The target is the copper resistance protein CopZ from Halomonas.

Target sequence: MVSNLFTTSRRWIGGLAVALLTAGHAYAQDVQVTDARVSLLPGEQPGAGYFQLYNAGDEAVILVGAESDAFENVELHVSSDQDGMAHMHAVEQVEIAPGERFAFAPKGHHLMLIGRQAALEAGDEVDVRLEFSDEQRLSVTFDVVSPAAL

Starting minibinder sequence: SYLLFYLFQQGVLTKEKIKMAIREVAKQVEGGKMKFKDAVDLLKEIIKLNNLSVSENIDFLKKVYEEDKDKFSKKYVEILEDLIKELEEIKANQ

Predicted starting complex, target first:
């Protein structure tokens, strides 16, 4: 490997270009998701998705959406407590800085899982695709848990 | 409405939050957004989120019934009565 670079005796713009492509690709692969859980209310009520996201890369990543074949629609939401009342609203995006750990957790940010397409029970798994501003998608397996287990 | 979703995520629910849940469920039944049977089934699951036994929950709900029966809609009162009845059946089968 190293000897090949020296034997070509070229100082090499091609080597720099390869490094840049490699760095960009590796950066996109440095997002890690853990503790992915889905909590479902009885009946036709929306469900909630929670997870931990770690940006191990050198640049910020921007989560802009999510999809799942198990639901008609998935939205990014945040809860807040204003004037002693609970409020929830959709957010367009969540930015995660380099080296940041970001939680989607009860009473904070969550996935709103709308329009259940199949019967789901505690112990099942649901695939959710997280969507980023650079058009990359990350497929994550979420464990379905009972609301009492949160 | 997001109130039920928010309440369901609070972990252990207080008696006051259970009362809020009953009122919201009743509004959804009155508004045609939820069937009566589904409302009672939902509230049976919500009430399990407090730290009370089945007997303690029956006593609590009977007190709520006595306080509220002349203050709220007929649908609210009917839901509360059926919830109590269903908990009494659960207790009888223990």
């Amino acid at each position: 490997m190293v000897s090949n670079l020296f034997t070509t005796s070229r100082r090499w713009i091609g080597g720099l270009a390869v490094a840049l492509l490699t760095a960009g690709h590796a950066y996109a692969q440095d997002v890690q998701v853990t503790d992915a859980r889905v909590s479902l209310l009885p009946g036709e009520q929306p469900g909630a998705g929670y997870f931990q996201l770690y940006n191990a890369g050198d640049e910020a990543v921007i989560l802009v959406g999510a999809e799942s074949d198990a639901f008609e629609n998935v939205e990014l939401h945040v809860s807040s407590d204003q004037d002693g009342m609970a409020h929830m609203h959709a957010v367009e995006q969540v930015e995660i800085a380099p080296g940041e750990r970001f939680a989607f957790a009860p009473k904070g940010h969550h996935l709103m899982l709308i329009g259940r397409q199949a019967a789901l029970e505690a112990g099942d798994e649901v695939d959710v695709r997280l969507e980023f501003s650079d058009e990359q998608r990350l497929s994550v397996t979420f464990d379905v848990v009972s609301p009492a287990a949160l | 409405s997001y109130l039920l979703f928010y309440l369901f995520q609070q972990g252990v629910l207080t008696k006051e939050k259970i009362k809020m849940a009953i009122r919201e469920v009743a509004k959804q039944v009155e508004g045609g957004k939820m069937k009566f049977k589904d409302a009672v089934d939902l509230l049976k699951e919500i009430i399990k989120l407090n730290n009370l036994s089945v007997s303690e929950n029956i006593d609590f709900l009977k007190k709520v019934y006595e306080e509220d029966k002349d203050k709220f809609s007929k649908k609210y009162v009917e839901i509360l009565e059926d919830l109590i009845k269903e908990l009494e059946e659960i207790k009888a089968n223990q």

All structures and outcomes described here are predictions from a structural model, plausible but not verified by measurement.

What happens when the starting binder takes L4V and F8A in its first helix, together with E45Y in its third?

Result: The combination is predicted to be advantageous and becomes the baseline. The starting design has no reliable placement on the target, whereas this one settles beside a target loop. Binder Val4 grazes target Leu41 and Gln45, and Ala8 rests against Leu41. The ring of binder Tyr45 lies against target Leu41, Pro42 and Pro147. Smaller side chains may let the first helix approach more closely, but this step alone cannot show which change matters.

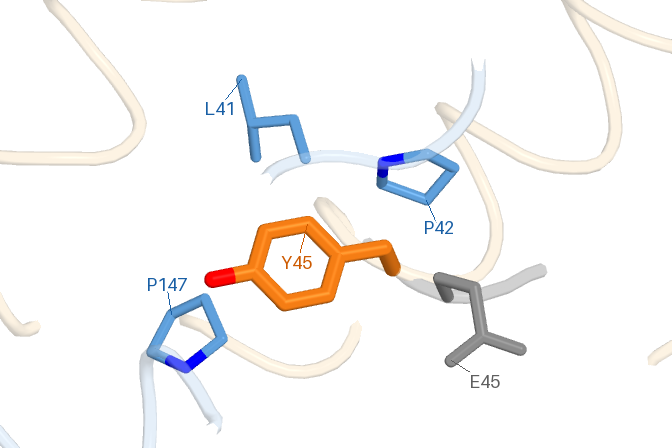
The E45Y change near target Leu41, Pro42 and Pro147, with the old side chain in gray, the new one in orange and target residues in blue. The close-ups each come from a single predicted structure, whose polar contacts are dashed; the text follows the consensus of the predictions, so the two can differ.

How does the design respond to L42F, in the binder's third helix?

Result: It scores below the baseline, so Leu42 stays. That leucine rests against target Gln45, and with phenylalanine in its place the model cannot position the binder with confidence. Both side chains are hydrophobic, which suggests a problem of shape: a broad, rigid ring may not fit beside this target loop.

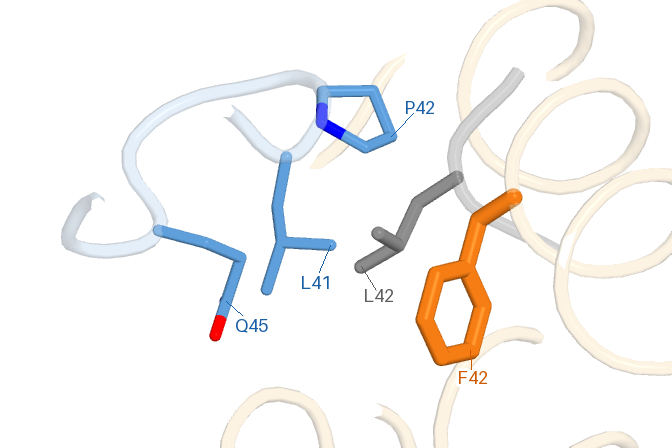
The L42F change, shown with target Leu41, Pro42 and Gln45.

What does Y6F, which removes a hydroxyl group in the binder's first helix, do?

Result: The change is predicted to be tolerated, scoring about level with the baseline, and is not carried forward. Binder Tyr6 lies against target Ser79 and Ala86. Phenylalanine keeps those contacts and also reaches target Met88, with no evident benefit. The ring seems to do the packing here, while the hydroxyl contributes little.

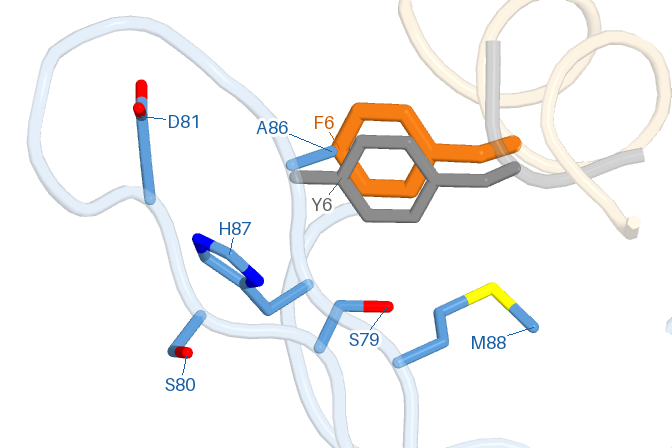
The Y6F change among target Ser79, Ala86, Met88 and their neighbors.

Suppose V4L, Y6F and Q9E are made together in the first helix. How does the binder fare?

Result: The set is computed to be unfavorable and is dropped. In the baseline, binder Val4 brushes target Leu41 and Gln45, Tyr6 meets Ser79 and Ala86, and Gln9 sits against Ala48 while hydrogen bonding to Tyr50. The variant has no dependable binding arrangement.

Since Y6F alone is predicted to be harmless, suspicion falls on the other changes. Leucine adds bulk at position 4, and glutamate replaces a neutral amide with a charged group that cannot donate a hydrogen bond. Either or both could be responsible.

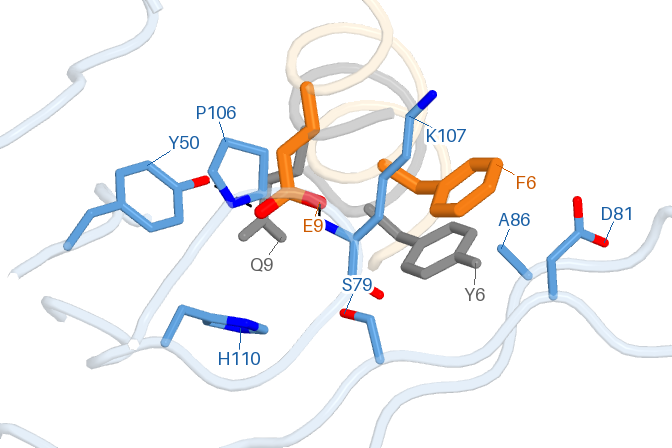
The Q9E and Y6F changes, with target Tyr50, Ser79, Ala86 and His110 among the residues drawn.

What comes of combining Y6F in the first helix with L42F and Y45E in the third?

Result: The modelled interaction gets much weaker, and the baseline stands. The changes affect binder Tyr6 beside target Ser79 and Ala86, binder Leu42 beside target Gln45, and binder Tyr45 beside target Leu41, Pro42 and Pro147. The model no longer finds a convincing placement. L42F has that effect by itself and is a likely contributor, so this step says little about Y45E.

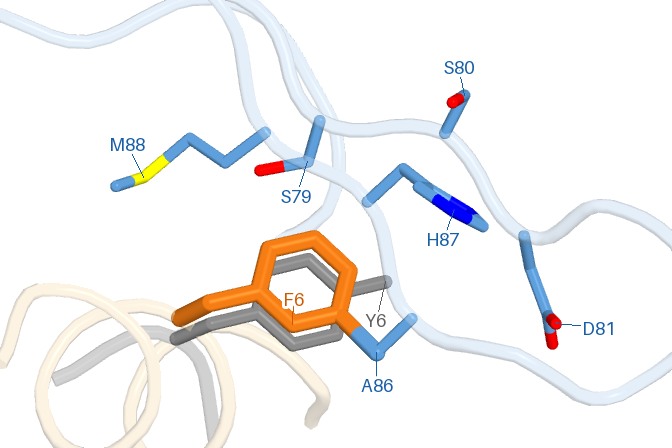
The Y6F change from this combination, near target Ser79, Ala86 and Met88.

And if Y45E, restoring the original glutamate in the third helix, is made alone?

Result: This design scores above the baseline and replaces it. Binder Tyr45 spans target Leu41, Pro42 and Pro147, while glutamate packs only against Pro42. Other binder residues make up the difference: Ala8 and Leu49 now reach target Pro147, and Ile46 reaches target Leu41. The tyrosine ring may have been propping the surfaces apart.

The design now differs from the start only by L4V and F8A, so that pair is enough to give a predicted improvement without E45Y.

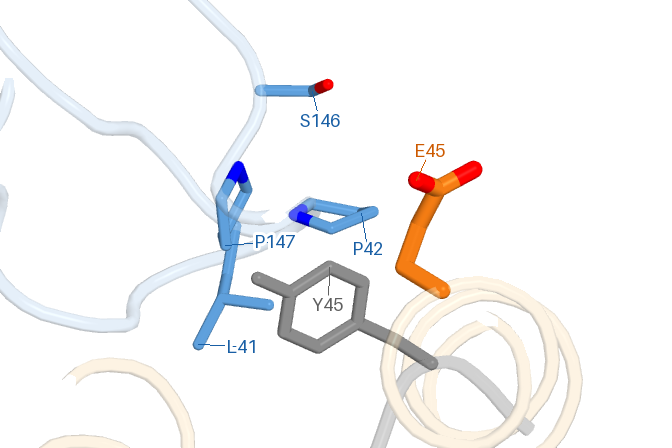
The Y45E change beside target Leu41, Pro42, Ser146 and Pro147.

What is the effect of Y6I and Q9F in the first helix, along with D41E in the third?

Result: Together they are predicted to be very damaging, and none is kept. Beforehand, binder Tyr6 contacts target Ala86, Gln9 hydrogen bonds to target Tyr50, and binder Asp41 just skims target Pro42. Afterward, the binder's position is uncertain. Phenylalanine cannot make the hydrogen bond of Gln9, which is one plausible cause, but losing the ring at position 6 or lengthening the acid at position 41 may also matter.

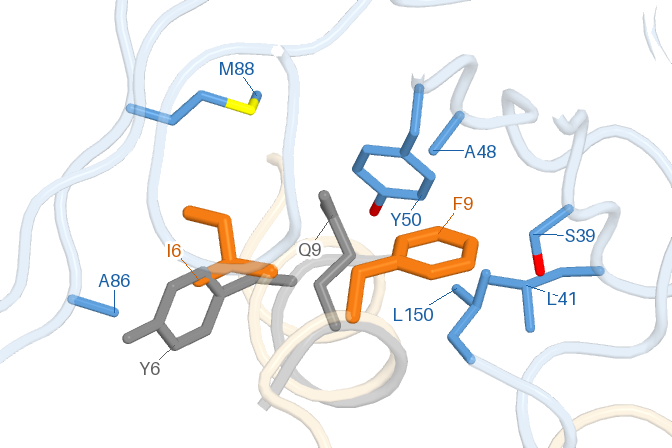
The Q9F and Y6I changes, shown with target residues including Ala48, Tyr50, Ala86 and Met88.

What follows from L42V, which shortens a hydrophobic side chain in the third helix?

Result: The modelled interaction gets much stronger, and this becomes the baseline. Binder Leu42 lies against target Leu41 and Gln45, whereas valine sits against target Pro42. Nearby, binder Asp38 gains a contact with target Gly43, and binder Asp41 now packs properly against Pro42.

A compact side chain probably lets this stretch of helix settle closer to the target loop. Proline and glycine offer a shallow surface that a short residue can meet well, a reading that also fits the poor showing of phenylalanine here.

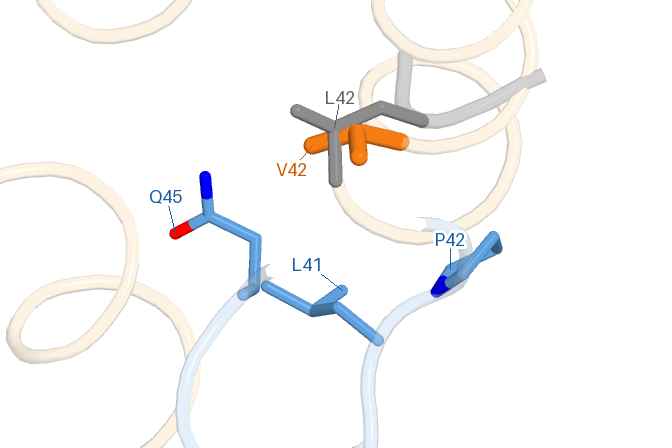
The L42V change next to target Leu41, Pro42 and Gln45.

How does V42F, at that same position, compare?

Result: It scores far below the baseline, and valine is retained. The fit of binder Val42 against target Pro42 gives way to a complex that the model cannot resolve reliably. The predicted preference at this position runs from valine to leucine to phenylalanine, consistent with a site that has little room.

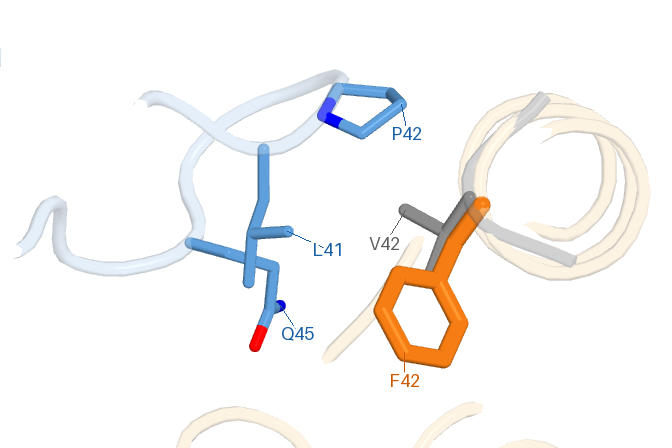
The V42F change, drawn with target Leu41, Pro42 and Gln45.

What if Y6F and Q9E in the first helix accompany V42F in the third?

Result: The trio is computed to be highly unfavorable and is set aside. The baseline has binder Tyr6 on target Ala86, Gln9 on Ala48 with its hydrogen bond to Tyr50, and Val42 on Pro42. No trustworthy placement remains after the changes. V42F alone could account for this, so the step gives no separate verdict on glutamate at position 9.

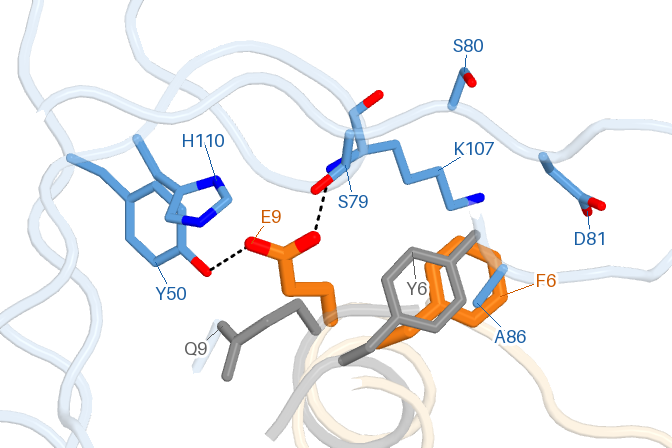
The Q9E and Y6F changes, with target Tyr50, Ser79, Ala86 and nearby residues.

With Val42 in place, what does E45Y do in the third helix?

Result: The change is predicted to be very harmful, so Glu45 stays. The glutamate lies along target Leu41 and Pro42, while tyrosine meets Pro42 and Pro147. Binder Tyr6 picks up target Ser79, but binder Ala8 and Leu49 lose Pro147, and Ile46 loses Leu41.

These are the very contacts that appeared when Tyr45 was removed earlier. That strengthens the inference that the ring makes its own contacts at the expense of closer packing by its neighbors.

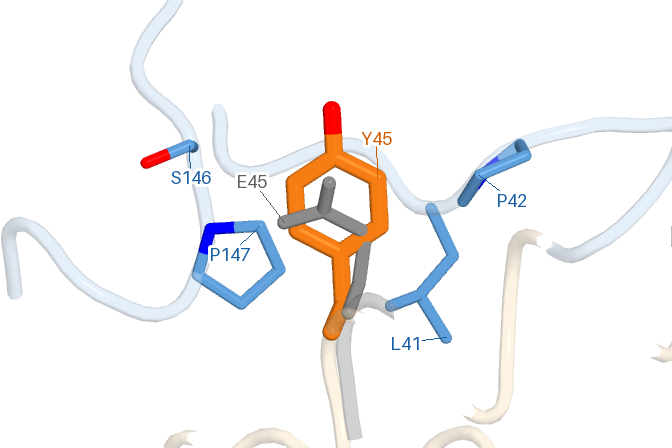
The E45Y change near target Leu41, Pro42, Ser146 and Pro147.

How does the binder take to A8L, a larger hydrophobic residue in its first helix?

Result: The modelled interaction gets far weaker, and the baseline keeps Ala8. Leucine touches target Leu41 and Pro147 just as alanine does, and the losses appear elsewhere. Binder Gln9 gives up target Ala48 and its hydrogen bond to Tyr50, meeting Pro106 instead, while binder Tyr2 loses target Pro46. The extra bulk probably shifts the helix and pulls these neighbors out of position.

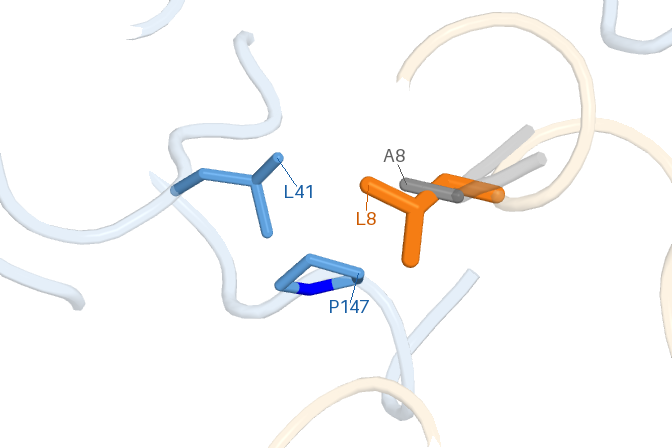
The A8L change beside target Leu41 and Pro147.

What about A8F, which returns this position to its starting residue?

Result: This too scores far below the baseline and is discarded. Phenylalanine keeps alanine's contacts with target Leu41 and Pro147 and adds Leu40. However, binder Tyr2 loses target Pro46, Asp38 loses Gly43, and Ile46 loses Leu41. The ring seems to act as a wedge that disturbs both contacting helices. This supports F8A as a contributor to the gain in the first step.

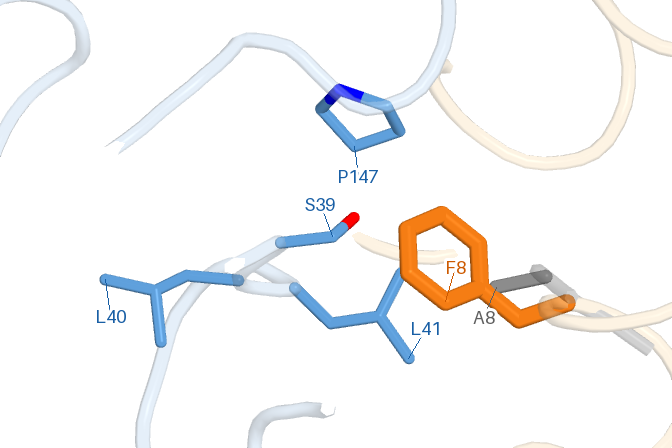
The A8F change, shown with target Ser39, Leu40, Leu41 and Pro147.

What happens when A8F, K17Q and V42F alter the first, second and third helices at once?

Result: The combination is predicted to be strongly damaging, leaving the baseline unchanged. Binder Ala8 normally rests on target Leu41 and Pro147, Val42 rests on Pro42, and Lys17 only grazes Gly84. The variant cannot be placed with any certainty. Each phenylalanine is computed to be very unfavorable alone, so any effect of removing the charge at position 17 is hidden.

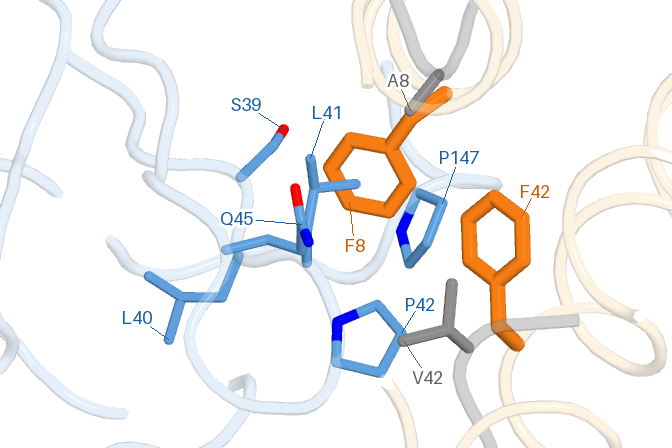
The A8F and V42F changes, with target Leu40, Leu41, Pro42, Gln45 and Pro147 among the residues shown.

How do F5W and A8Q in the first helix fare together with E45D in the third?

Result: They score far below the baseline and are not adopted. Binder Phe5 nestles among target Pro46, Gly47, Ala48, Met88, His110 and Met112. Binder Ala8 meets target Leu41 and Pro147, and Glu45 meets Leu41 and Pro42. With the changes, the model settles on no clear arrangement.

Tryptophan may overfill the site of Phe5, glutamine brings bulk and polarity to a tight nonpolar spot, and aspartate has less reach than glutamate. The step cannot separate these possibilities.

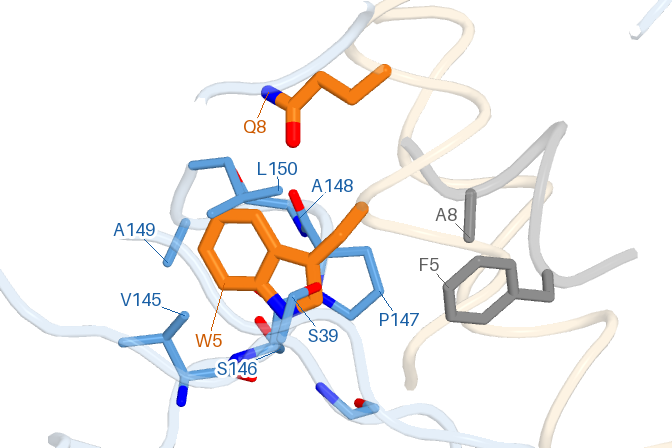
The F5W and A8Q changes, with the variant laid onto the earlier design's pose, near target Ser39, Leu40, Pro147 and Ala148.

What does V4A, which trims a side chain in the first helix, do?

Result: The change is computed to be unfavorable, so Val4 remains. Valine and alanine both make only glancing contact with target Leu41 and Gln45, and the contacts do not explain the difference. A smaller side chain is evidently not preferred everywhere.

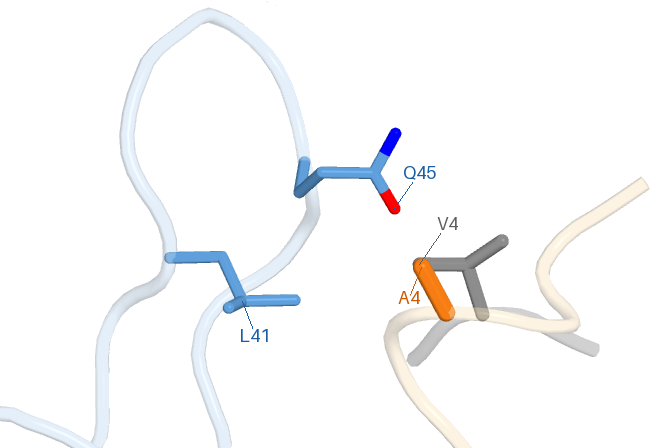
The V4A change near target Leu41 and Gln45.

The best design overall is the baseline established by L42V. It carries L4V, F8A and L42V, scores far above the start, and has a confidently predicted interface.

Final sequence: SYLVFYLAQQGVLTKEKIKMAIREVAKQVEGGKMKFKDAVDVLKEIIKLNNLSVSENIDFLKKVYEEDKDKFSKKYVEILEDLIKELEEIKANQ

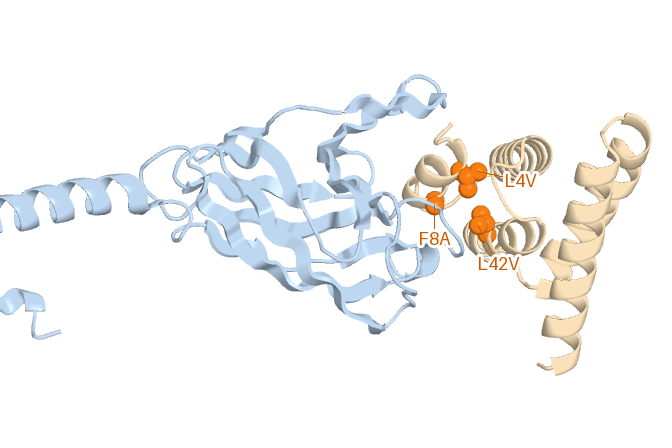
The whole final complex, with the target in pale blue, the binder in pale orange and side chains that differ from the start as orange spheres.

What, then, does this target want from a binder?

The predictions favor a first helix with aromatic residues facing the target's strands. Binder Phe5 makes the broadest contact, across target Pro46, Gly47, Ala48, Met88, His110 and Met112, and Tyr2, in the loop before the helix, also covers Pro46 and the methionines. At position 6, beside target Ala86, tyrosine and phenylalanine do about equally well. Binder Gln9 supplies a hydrogen bond to target Tyr50 and looks worth keeping, although neither it nor Phe5 was changed alone.

Around the target's Leu41 to Gly43 loop and Pro147, the predictions favor compact side chains: alanine at binder position 8 and valine at 42. Glutamate is preferred to tyrosine at 45, and valine to alanine at 4. These choices go with close packing along the third helix, where binder Asp38 meets target Gly43, Asp41 meets Pro42, Ile46 meets Leu41, and Leu49 meets Pro147 and Ala148.

The main thing to avoid is extra bulk at binder positions 8, 42 and 45. In these models, a large side chain there either leaves the binder without a reliable placement or makes its own contacts while costing its neighbors theirs.